The target is FabZ, the 3-hydroxyacyl-[acyl-carrier-protein] dehydratase of Rhizobium rhizogenes.

Target sequence: MTEDAKTSLSSADIIEIMKLLPHRYPFLMVDRIIEIDSDNSAIGIKNVTANEPQFTGHFPGSPIMPGVLLIEGMAQTAGAICARKDGIGGNLVYFMTIDNARFRKPVVPGDRVEFHVVKQKQRGTIWKFHCDAKVDGSVVAEADIGAMIVRKDPDQA

Starting nanobody, numbered sequentially along the chain: QVQLVESGGGLVQAGDSLRLACAASGIDFKRSSMGWFRQAPGKEREYIARILAISDITYYADSVKGRYTISRDNAKNTAYLQMNSLKPEDTANYYCAAAEGSVPSRKESRYDYWGQGTQVTVSS

Computed backbone of the complex, before any changes:
Amino acid sequence: MTEDAKTSLSSADIIEIMKLLPHRYPFLMVDRIIEIDSDNSAIGIKNVTANEPQFTGHFPGSPIMPGVLLIEGMAQTAGAICARKDGIGGNLVYFMTIDNARFRKPVVPGDRVEFHVVKQKQRGTIWKFHCDAKVDGSVVAEADIGAMIVRKDPDQA
Amino acid sequence: QVQLVESGGGLVQAGDSLRLACAASGIDFKRSSMGWFRQAPGKEREYIARILAISDITYYADSVKGRYTISRDNAKNTAYLQMNSLKPEDTANYYCAAAEGSVPSRKESRYDYWGQGTQVTVSS
Repeated sequence: MTEDAKTSLSSADIIEIMKLLPHRYPFLMVDRIIEIDSDNSAIGIKNVTANEPQFTGHFPGSPIMPGVLLIEGMAQTAGAICARKDGIGGNLVYFMTIDNARFRKPVVPGDRVEFHVVKQKQRGTIWKFHCDAKVDGSVVAEADIGAMIVRKDPDQA
Repeated sequence: QVQLVESGGGLVQAGDSLRLACAASGIDFKRSSMGWFRQAPGKEREYIARILAISDITYYADSVKGRYTISRDNAKNTAYLQMNSLKPEDTANYYCAAAEGSVPSRKESRYDYWGQGTQVTVSS
């Protein structure tokens, strides 16, 4: 892929993310997206906090961010930049595949997670991304994610 | 301790080719992304190319696409930059950089480790 040597990259705040994605509390896993390079790559940000509902059950007395929610955050990040490129918000994201997933270090309340997503290929509405989750510069999880992005009809409930 | 050592720089004439190498130690090389940057006198450091960990997907700056090729040899813990059809404008100090995992953006702040650089000078 071709890139400019000195291209300024864009970002999306939570208001824009909520226009791009249909996910809401308690399943919206991305607070901000930075370093957006069209639909090719980006970094999603999740600030993990102690008052999130998953920690009441995962695990009582020992709050640990579920690894599957890290995968979800990666997918939401990828889905948001794809929706932003198409100019069509509110799209649903359906997983097709999760391959080569590894969970290397636990994530806990207080961690600022970066979801690094890089598009590998796309055919129509089916997209494949290579993704890492990082905390303090260290990879804590990784996966290859295949997803289908489907336009949500804005008039249906 | 992480070390990146560039080699292969020198003085060449316009139209020549040159191959830079970056020997890495103290990192999990296979799981690291590698990048090349350059800095000409009086200019900001400029992104050239990167090769991602594991997947080996490569990206190139527009200014060097078609002339430069980044590659890696995981057995030797070494990244390479093959530079063809060199021009005087390519004269710069060339830096190797590394980061754990993928590096989705071309921003130099995403690379944790840097070599000291190797000078490439292209004369007319």

All structures and outcomes here come from computational predictions of the binding interface, and none was measured.

## Swaps at 54, 57 and 112

The first variant combined I54->Y and I57->K in the binder's CDR2 with D112->S in CDR3. Only I57 had a steady contact, resting against the target's Q120. Scored against the target, the variant showed a gain in predicted affinity and became the parent.

Y54 lay against the target's H130 and hydrogen-bonded to E142, while K57 only grazed K119 and S112 stayed clear. Tyrosine offers both a flat ring and a hydroxyl, which may suit this polar patch, but the gain could not be assigned to any one swap.

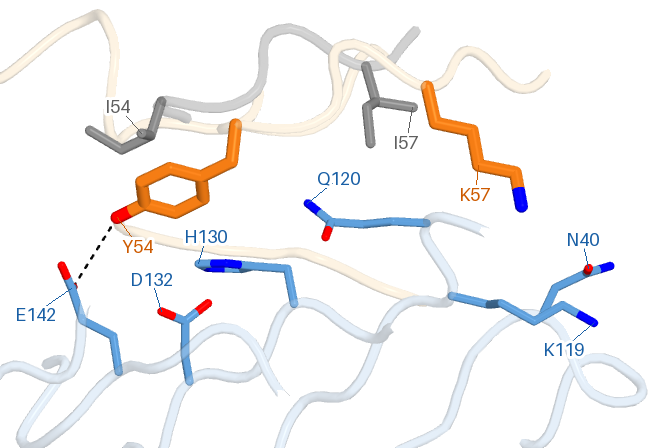
I54->Y and I57->K near the target's K119, Q120, H130 and E142, with old side chains in gray, new ones in orange and target residues in blue. Throughout, dashed lines are the polar contacts of just the one model drawn; the text follows the consensus of the predictions, so the two can differ.

## Valine at 101

G101->V added a branched side chain to CDR3, where glycine had brushed the target's D132, K134 and V139. The predicted binding verdict was much worse, and the parent stayed.

The variant could not be placed reliably on the target. Glycine takes up little room and allows backbone angles that other residues resist, and the loop may have needed either property.

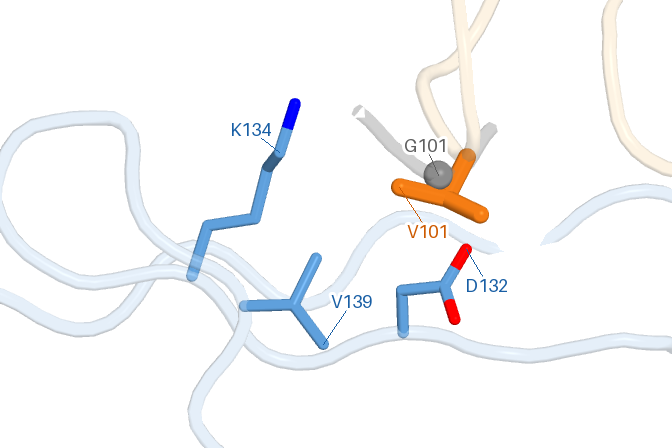
G101->V beside the target's D132, K134 and V139.

## Swaps at 31, 52 and 101

R31->G, L52->I and G101->S changed all three CDRs together. The binder's R31 had formed a salt bridge with the target's E142 and leaned on the like-charged R104, L52 had touched V118, and G101 had lain near D132, K134 and V139. The prediction classed this mutant as strongly affinity-reducing, and it was dropped.

No dependable binding mode emerged. Losing the salt bridge, reshaping the leucine or crowding the glycine site could each have contributed.

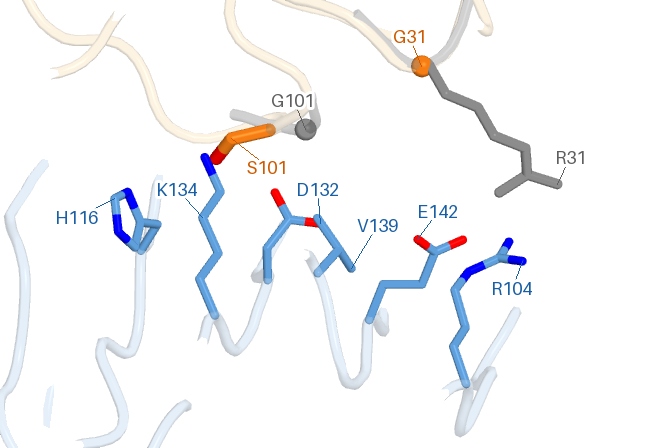
R31->G and G101->S laid onto the parent's pose, near the target's R104, D132, K134, V139 and E142.

## Histidine at 102

S102->H replaced a CDR3 serine that hydrogen-bonded to the target's D132 and K134 through its backbone, and to D132 through its hydroxyl. Introducing it was predicted to lower binding, so serine stayed.

The variant's position on the target was uncertain. With the backbone held so close to a target strand, a histidine ring may have been too bulky.

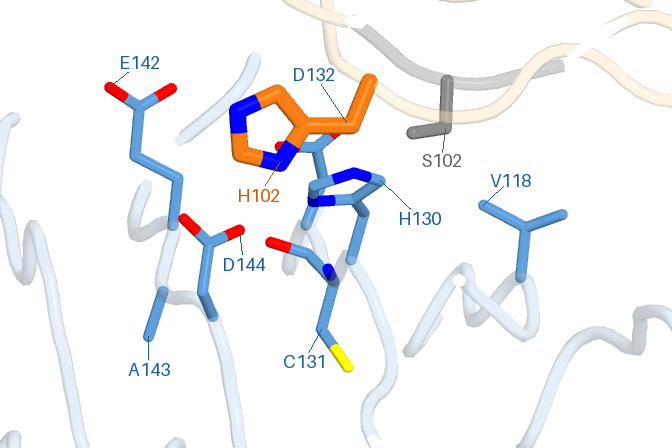
S102->H near the target's V118, H130, D132 and E142.

## Aspartate at 107

K107->D reversed the charge of a CDR3 residue that rested against the target's E35. Think of it as a predicted downgrade to binding, which left the parent in place.

The model found no convincing arrangement for the complex. Repulsion is a likely explanation, since the swap put a negative side chain where a positive one had faced a glutamate.

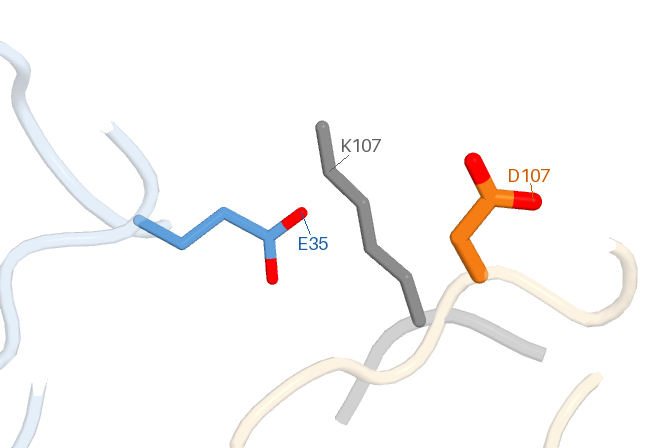
K107->D beside the target's E35.

## Alanine at 104

P104->A removed a CDR3 proline that sat against the target's I43 and H116 and made a backbone hydrogen bond to S41. The variant scored with essentially no change in predicted affinity and was not carried forward.

Alanine kept the S41 bond, added a backbone bond to H116, and nestled against A42 and H116. The proline ring therefore seemed dispensable, at least when another small residue took its place.

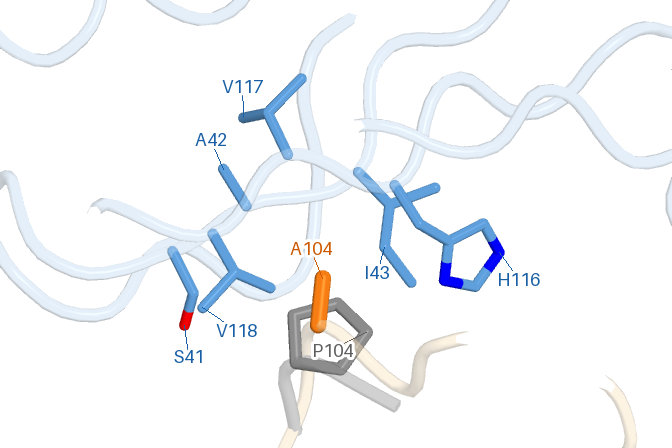
P104->A among the target's S41, A42, I43 and H116.

## Leucine at 110

R110->L took away a CDR3 arginine that formed salt bridges with the target's E35 and E114 and lay against I43. Here the computed verdict on binding was an improvement, and the variant became the parent.

Leucine kept only the I43 contact, and the binder shifted on the target. Its R106 gained hydrogen bonds to the backbone of the target's D4 and K6, while its S102 lost the side-chain bond to D132. Exposed salt bridges often contribute little because water competes for the charges, so a hydrophobic partner for I43, or the shift itself, may have been worth more.

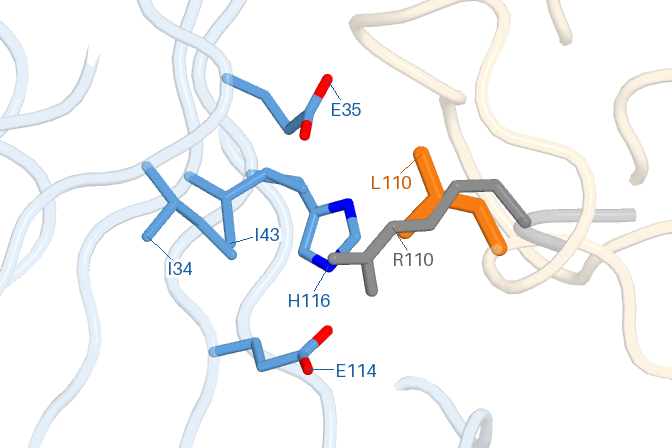
R110->L near the target's E35, I43 and E114.

## Isoleucine at 110

L110->I exchanged the leucine resting on the target's I43 for its isomer. This mutant was classified as sharply affinity-reducing in the prediction, and leucine was retained.

Isoleucine only skimmed I43, H116 and K134, and the binder's R106 lost its bonds to the target's D4 and K6. Hydrophobicity alone was apparently not enough. Isoleucine branches closer to the backbone than leucine or arginine, which may have kept it from settling against I43.

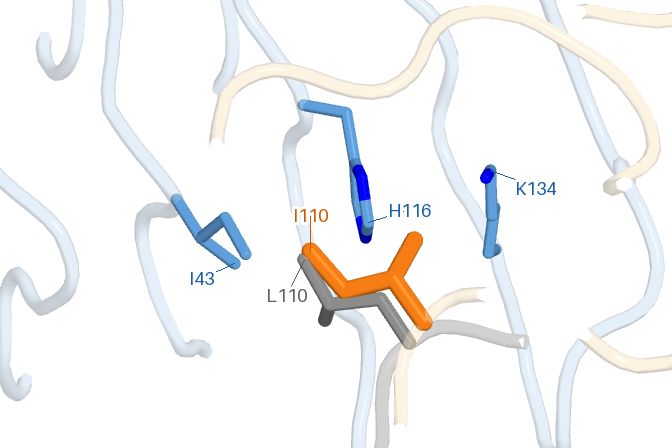
L110->I near the target's I43, H116 and K134.

## Serine at 30

K30->S shortened a CDR1 residue that had no stable contact with the target. The swap was expected to leave binding about intact, and the parent kept its lysine.

Serine made no contact either. The binder's R106 again lost its bonds to the target's D4 and K6, this time with no evident cost, suggesting that those bonds mattered little.

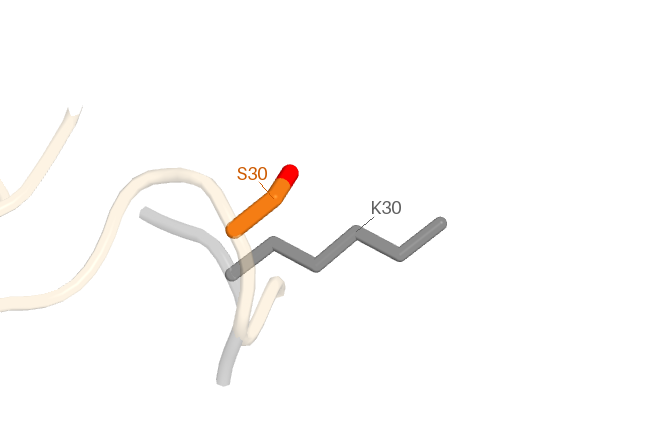
K30->S, with no target residue close enough to be drawn.

## Lysine at 102

S102->K put a long, charged side chain on the binder residue whose backbone bonded to the target's D132 and K134. It amounted to a major downgrade in modelled binding and was set aside.

No trustworthy pose was found. Although D132 might look like a salt-bridge partner, the target's K134 was also close. As with histidine, the side chain may simply have been too large.

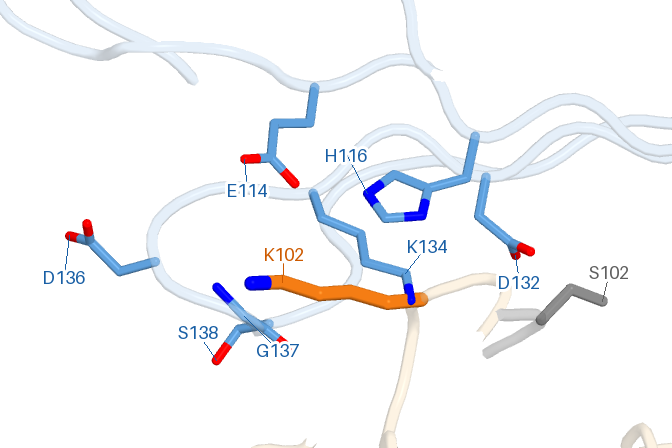
S102->K laid onto the parent's pose, near the target's H116, D132 and K134.

## Swaps at 100, 101 and 102

E100->N, G101->F and S102->V rewrote a continuous stretch of CDR3. E100 had hydrogen-bonded to the target's K134 and the backbone of V139, G101 had lightly touched that region, and the backbone of S102 had bonded to D132 and K134. Against the target, the variant showed a large loss in predicted affinity, and none of its swaps was kept.

The complex could not be modelled with confidence. Phenylalanine at 101 was a suspect, given the result with valine there, but this variant could not separate the effects.

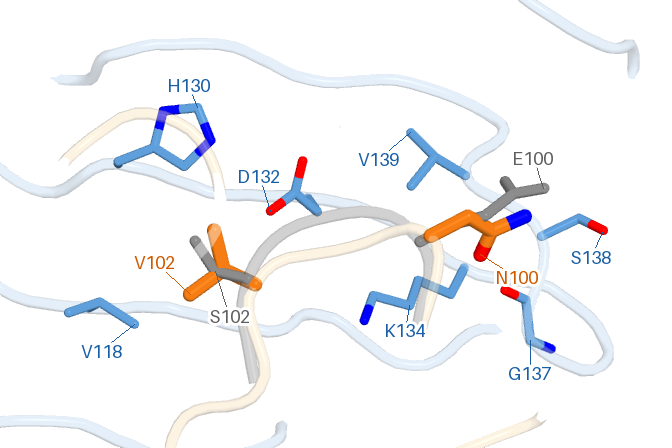
E100->N and S102->V laid onto the parent's pose, near the target's V118, D132, K134 and V139.

## Threonine at 52

L52->T placed a smaller, more polar residue in CDR2, where leucine had pressed against the target's V118. The verdict on predicted binding was far worse, so leucine remained.

Threonine made no lasting contact with the target. The binder's S102 regained its side-chain bond to D132, but that did not compensate. Leucine's reach and nonpolar tip were probably needed to cover V118.

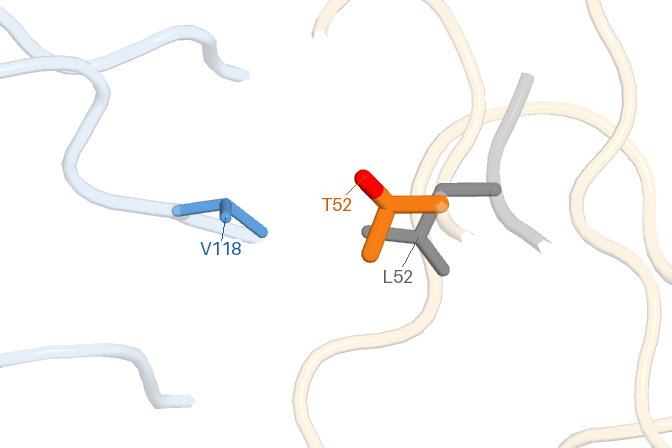
L52->T beside the target's V118.

## Valine at 102

S102->V was next tested alone, replacing the serine whose backbone bonded to the target's D132 and K134. The prediction classed it as affinity-enhancing, and it became the parent.

Valine preserved that backbone bonding and added packing against the target's H116, V118 and H130. It seemed to fill a space that serine left open and that histidine and lysine overfilled. The gain came despite the loss of hydrogen bonds from the binder's K57 and R106 to the target's backbone. It also suggested that the earlier three-swap variant had suffered from E100->N, G101->F or both.

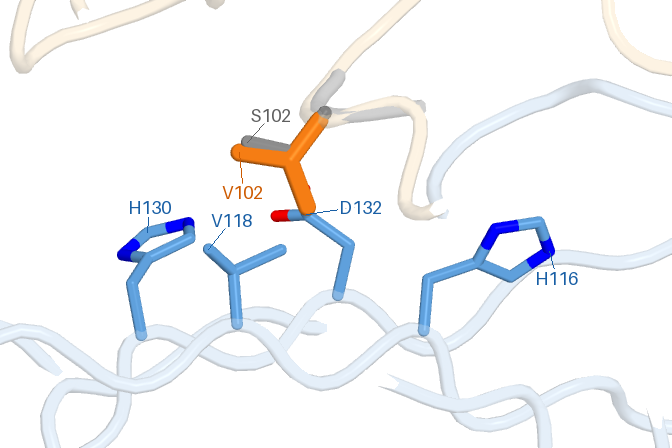
S102->V among the target's H116, V118, H130 and D132.

## Swaps at 31, 101 and 106

R31->K, G101->S and R106->K were made together. The binder's R31 and R106 had formed salt bridges with the target's E142 and E3, respectively, while G101 sat near D132, K134 and V139. Introducing the trio was predicted to lower binding greatly, and the parent stood.

The variant had no well-defined placement. Lysine preserves arginine's charge but not its reach or hydrogen-bonding geometry. The glycine had changed too, however, so the cause remained open.

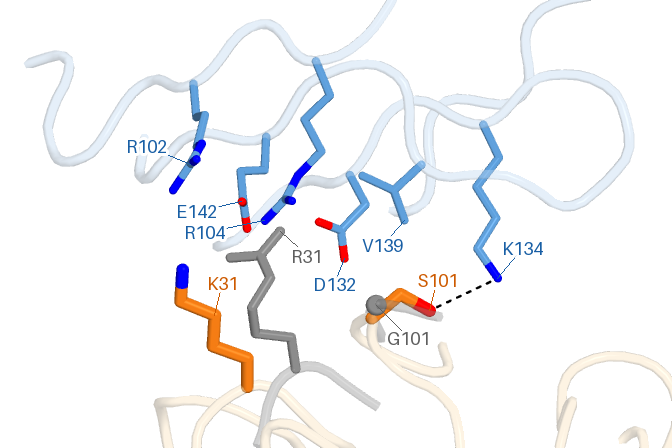
R31->K and G101->S near the target's R104, D132, K134, V139 and E142.

## Asparagine at 54

Y54->N removed the CDR2 ring that lay against the target's H130. Think of this as a neutral swap for predicted binding, with tyrosine staying in the parent.

Asparagine made only glancing contact with H130. The ring thus appeared to contribute little in this parent, a reason for caution about crediting it with the first variant's gain.

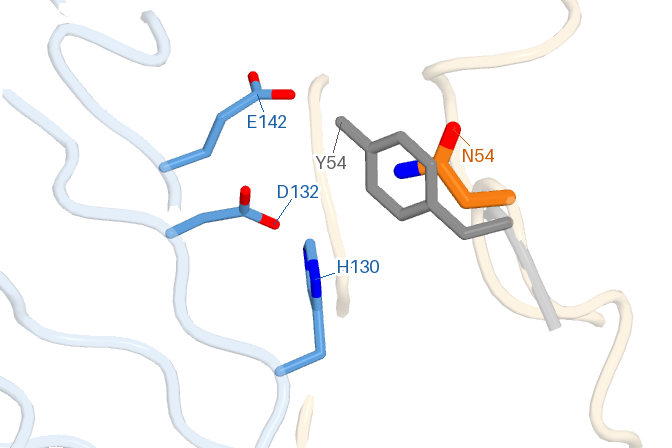
Y54->N near the target's H130, D132 and E142.

## Swaps at 54, 101 and 106

Y54->G, G101->Y and R106->D altered the binder's contacts with the target's H130, the patch around K134, and E3, respectively. The variant scored a steep loss in computed affinity and was discarded.

Its binding mode was unresolved. Tyrosine may have crowded the glycine site, and aspartate may have repelled E3, but neither effect was isolated.

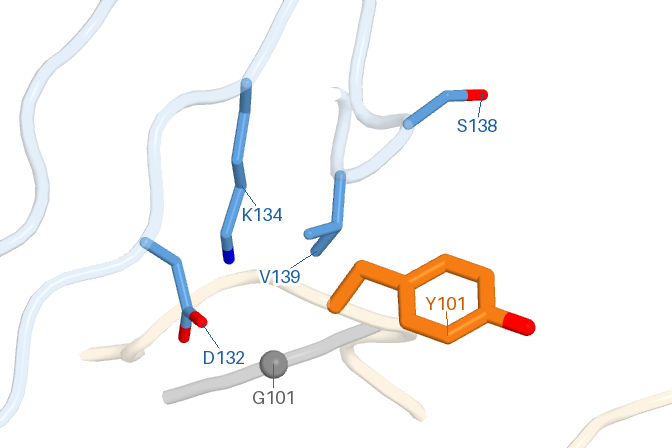
G101->Y laid onto the parent's pose, near the target's D132, K134, S138 and V139.

## Lysine at 106

R106->K, now on its own, replaced the CDR3 arginine that lay along the target's E3 and formed a salt bridge with it. Predicted binding worsened, and arginine was kept.

Lysine held no steady contact despite carrying the same charge. Arginine's longer side chain and flat guanidinium group probably engaged the glutamate in a way that lysine's amine could not.

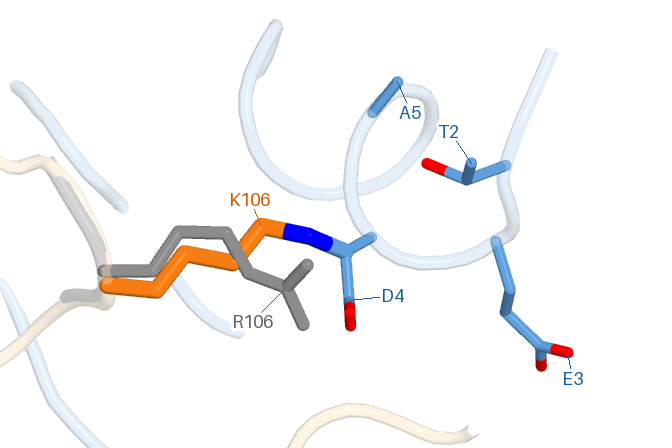
R106->K near the target's T2, E3, D4 and A5.

## Glycine at 106

R106->G removed the side chain paired with the target's E3 altogether. The mutant was predicted to be strongly affinity-reducing, and the parent was unchanged.

Glycine made no stable contact, and its neighbors loosened too: the binder's P104 lost its packing against V118, and S105 against E35. New contacts from the binder's E100 to S138 and V139 did not make up for this. Added loop flexibility may explain why glycine fared worse than lysine.

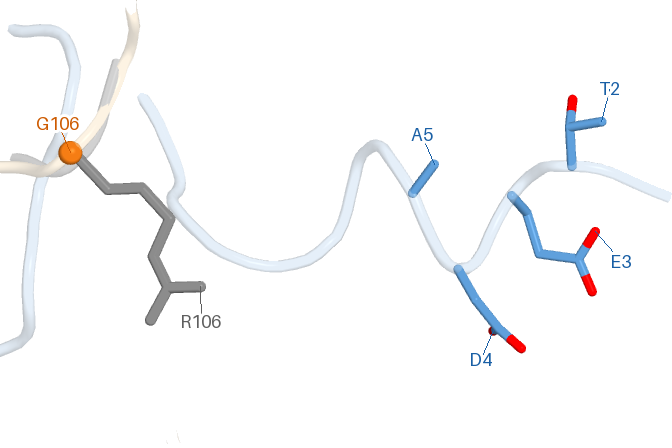
R106->G near the target's T2, E3, D4 and A5.

## The design and its interface

The best design carried I54->Y, I57->K, S102->V, R110->L and D112->S. Its predicted binding was far better than that of the starting nanobody, and its interface was modelled with confidence.

Final sequence: QVQLVESGGGLVQAGDSLRLACAASGIDFKRSSMGWFRQAPGKEREYIARILAYSDKTYYADSVKGRYTISRDNAKNTAYLQMNSLKPEDTANYYCAAAEGVVPSRKESLYSYWGQGTQVTVSS

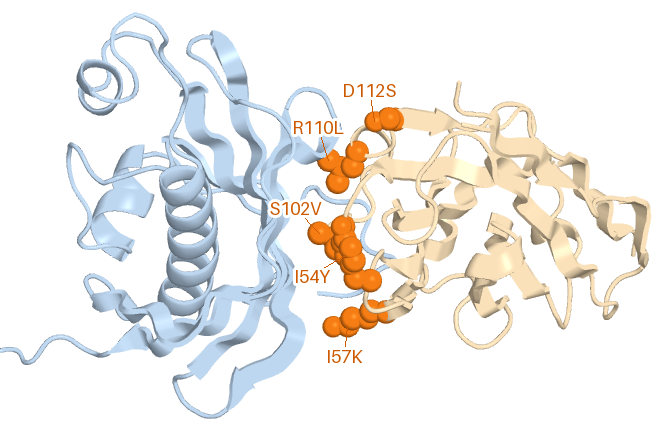
The final complex, with the target in pale blue, the binder in pale orange and the side chains that differ from the start as orange spheres.

The predictions favor a binder whose CDR3 backbone hydrogen-bonds to the target's strands at D132, K134 and S41, with well-fitted hydrophobic side chains around it. That means valine at binder position 102 against H116, V118 and H130, leucine at 52 against V118, and leucine at 110 against I43. At the acidic edges, they favor arginine at 106 for E3 and lysine at 107 for E35. The binder's R31 and E100 also held contacts, with E142 and with K134 and V139 respectively, though neither was tested alone.

Glycine looks safest at 101, since every variant that replaced it fared far worse, although only valine was tried in isolation. The predictions also argue against histidine or lysine at 102, threonine at 52, isoleucine at 110, lysine or glycine at 106, and aspartate at 107. Binder positions 30, 54 and 104 each tolerated the smaller residue tested alone, and look like the places with most room to vary.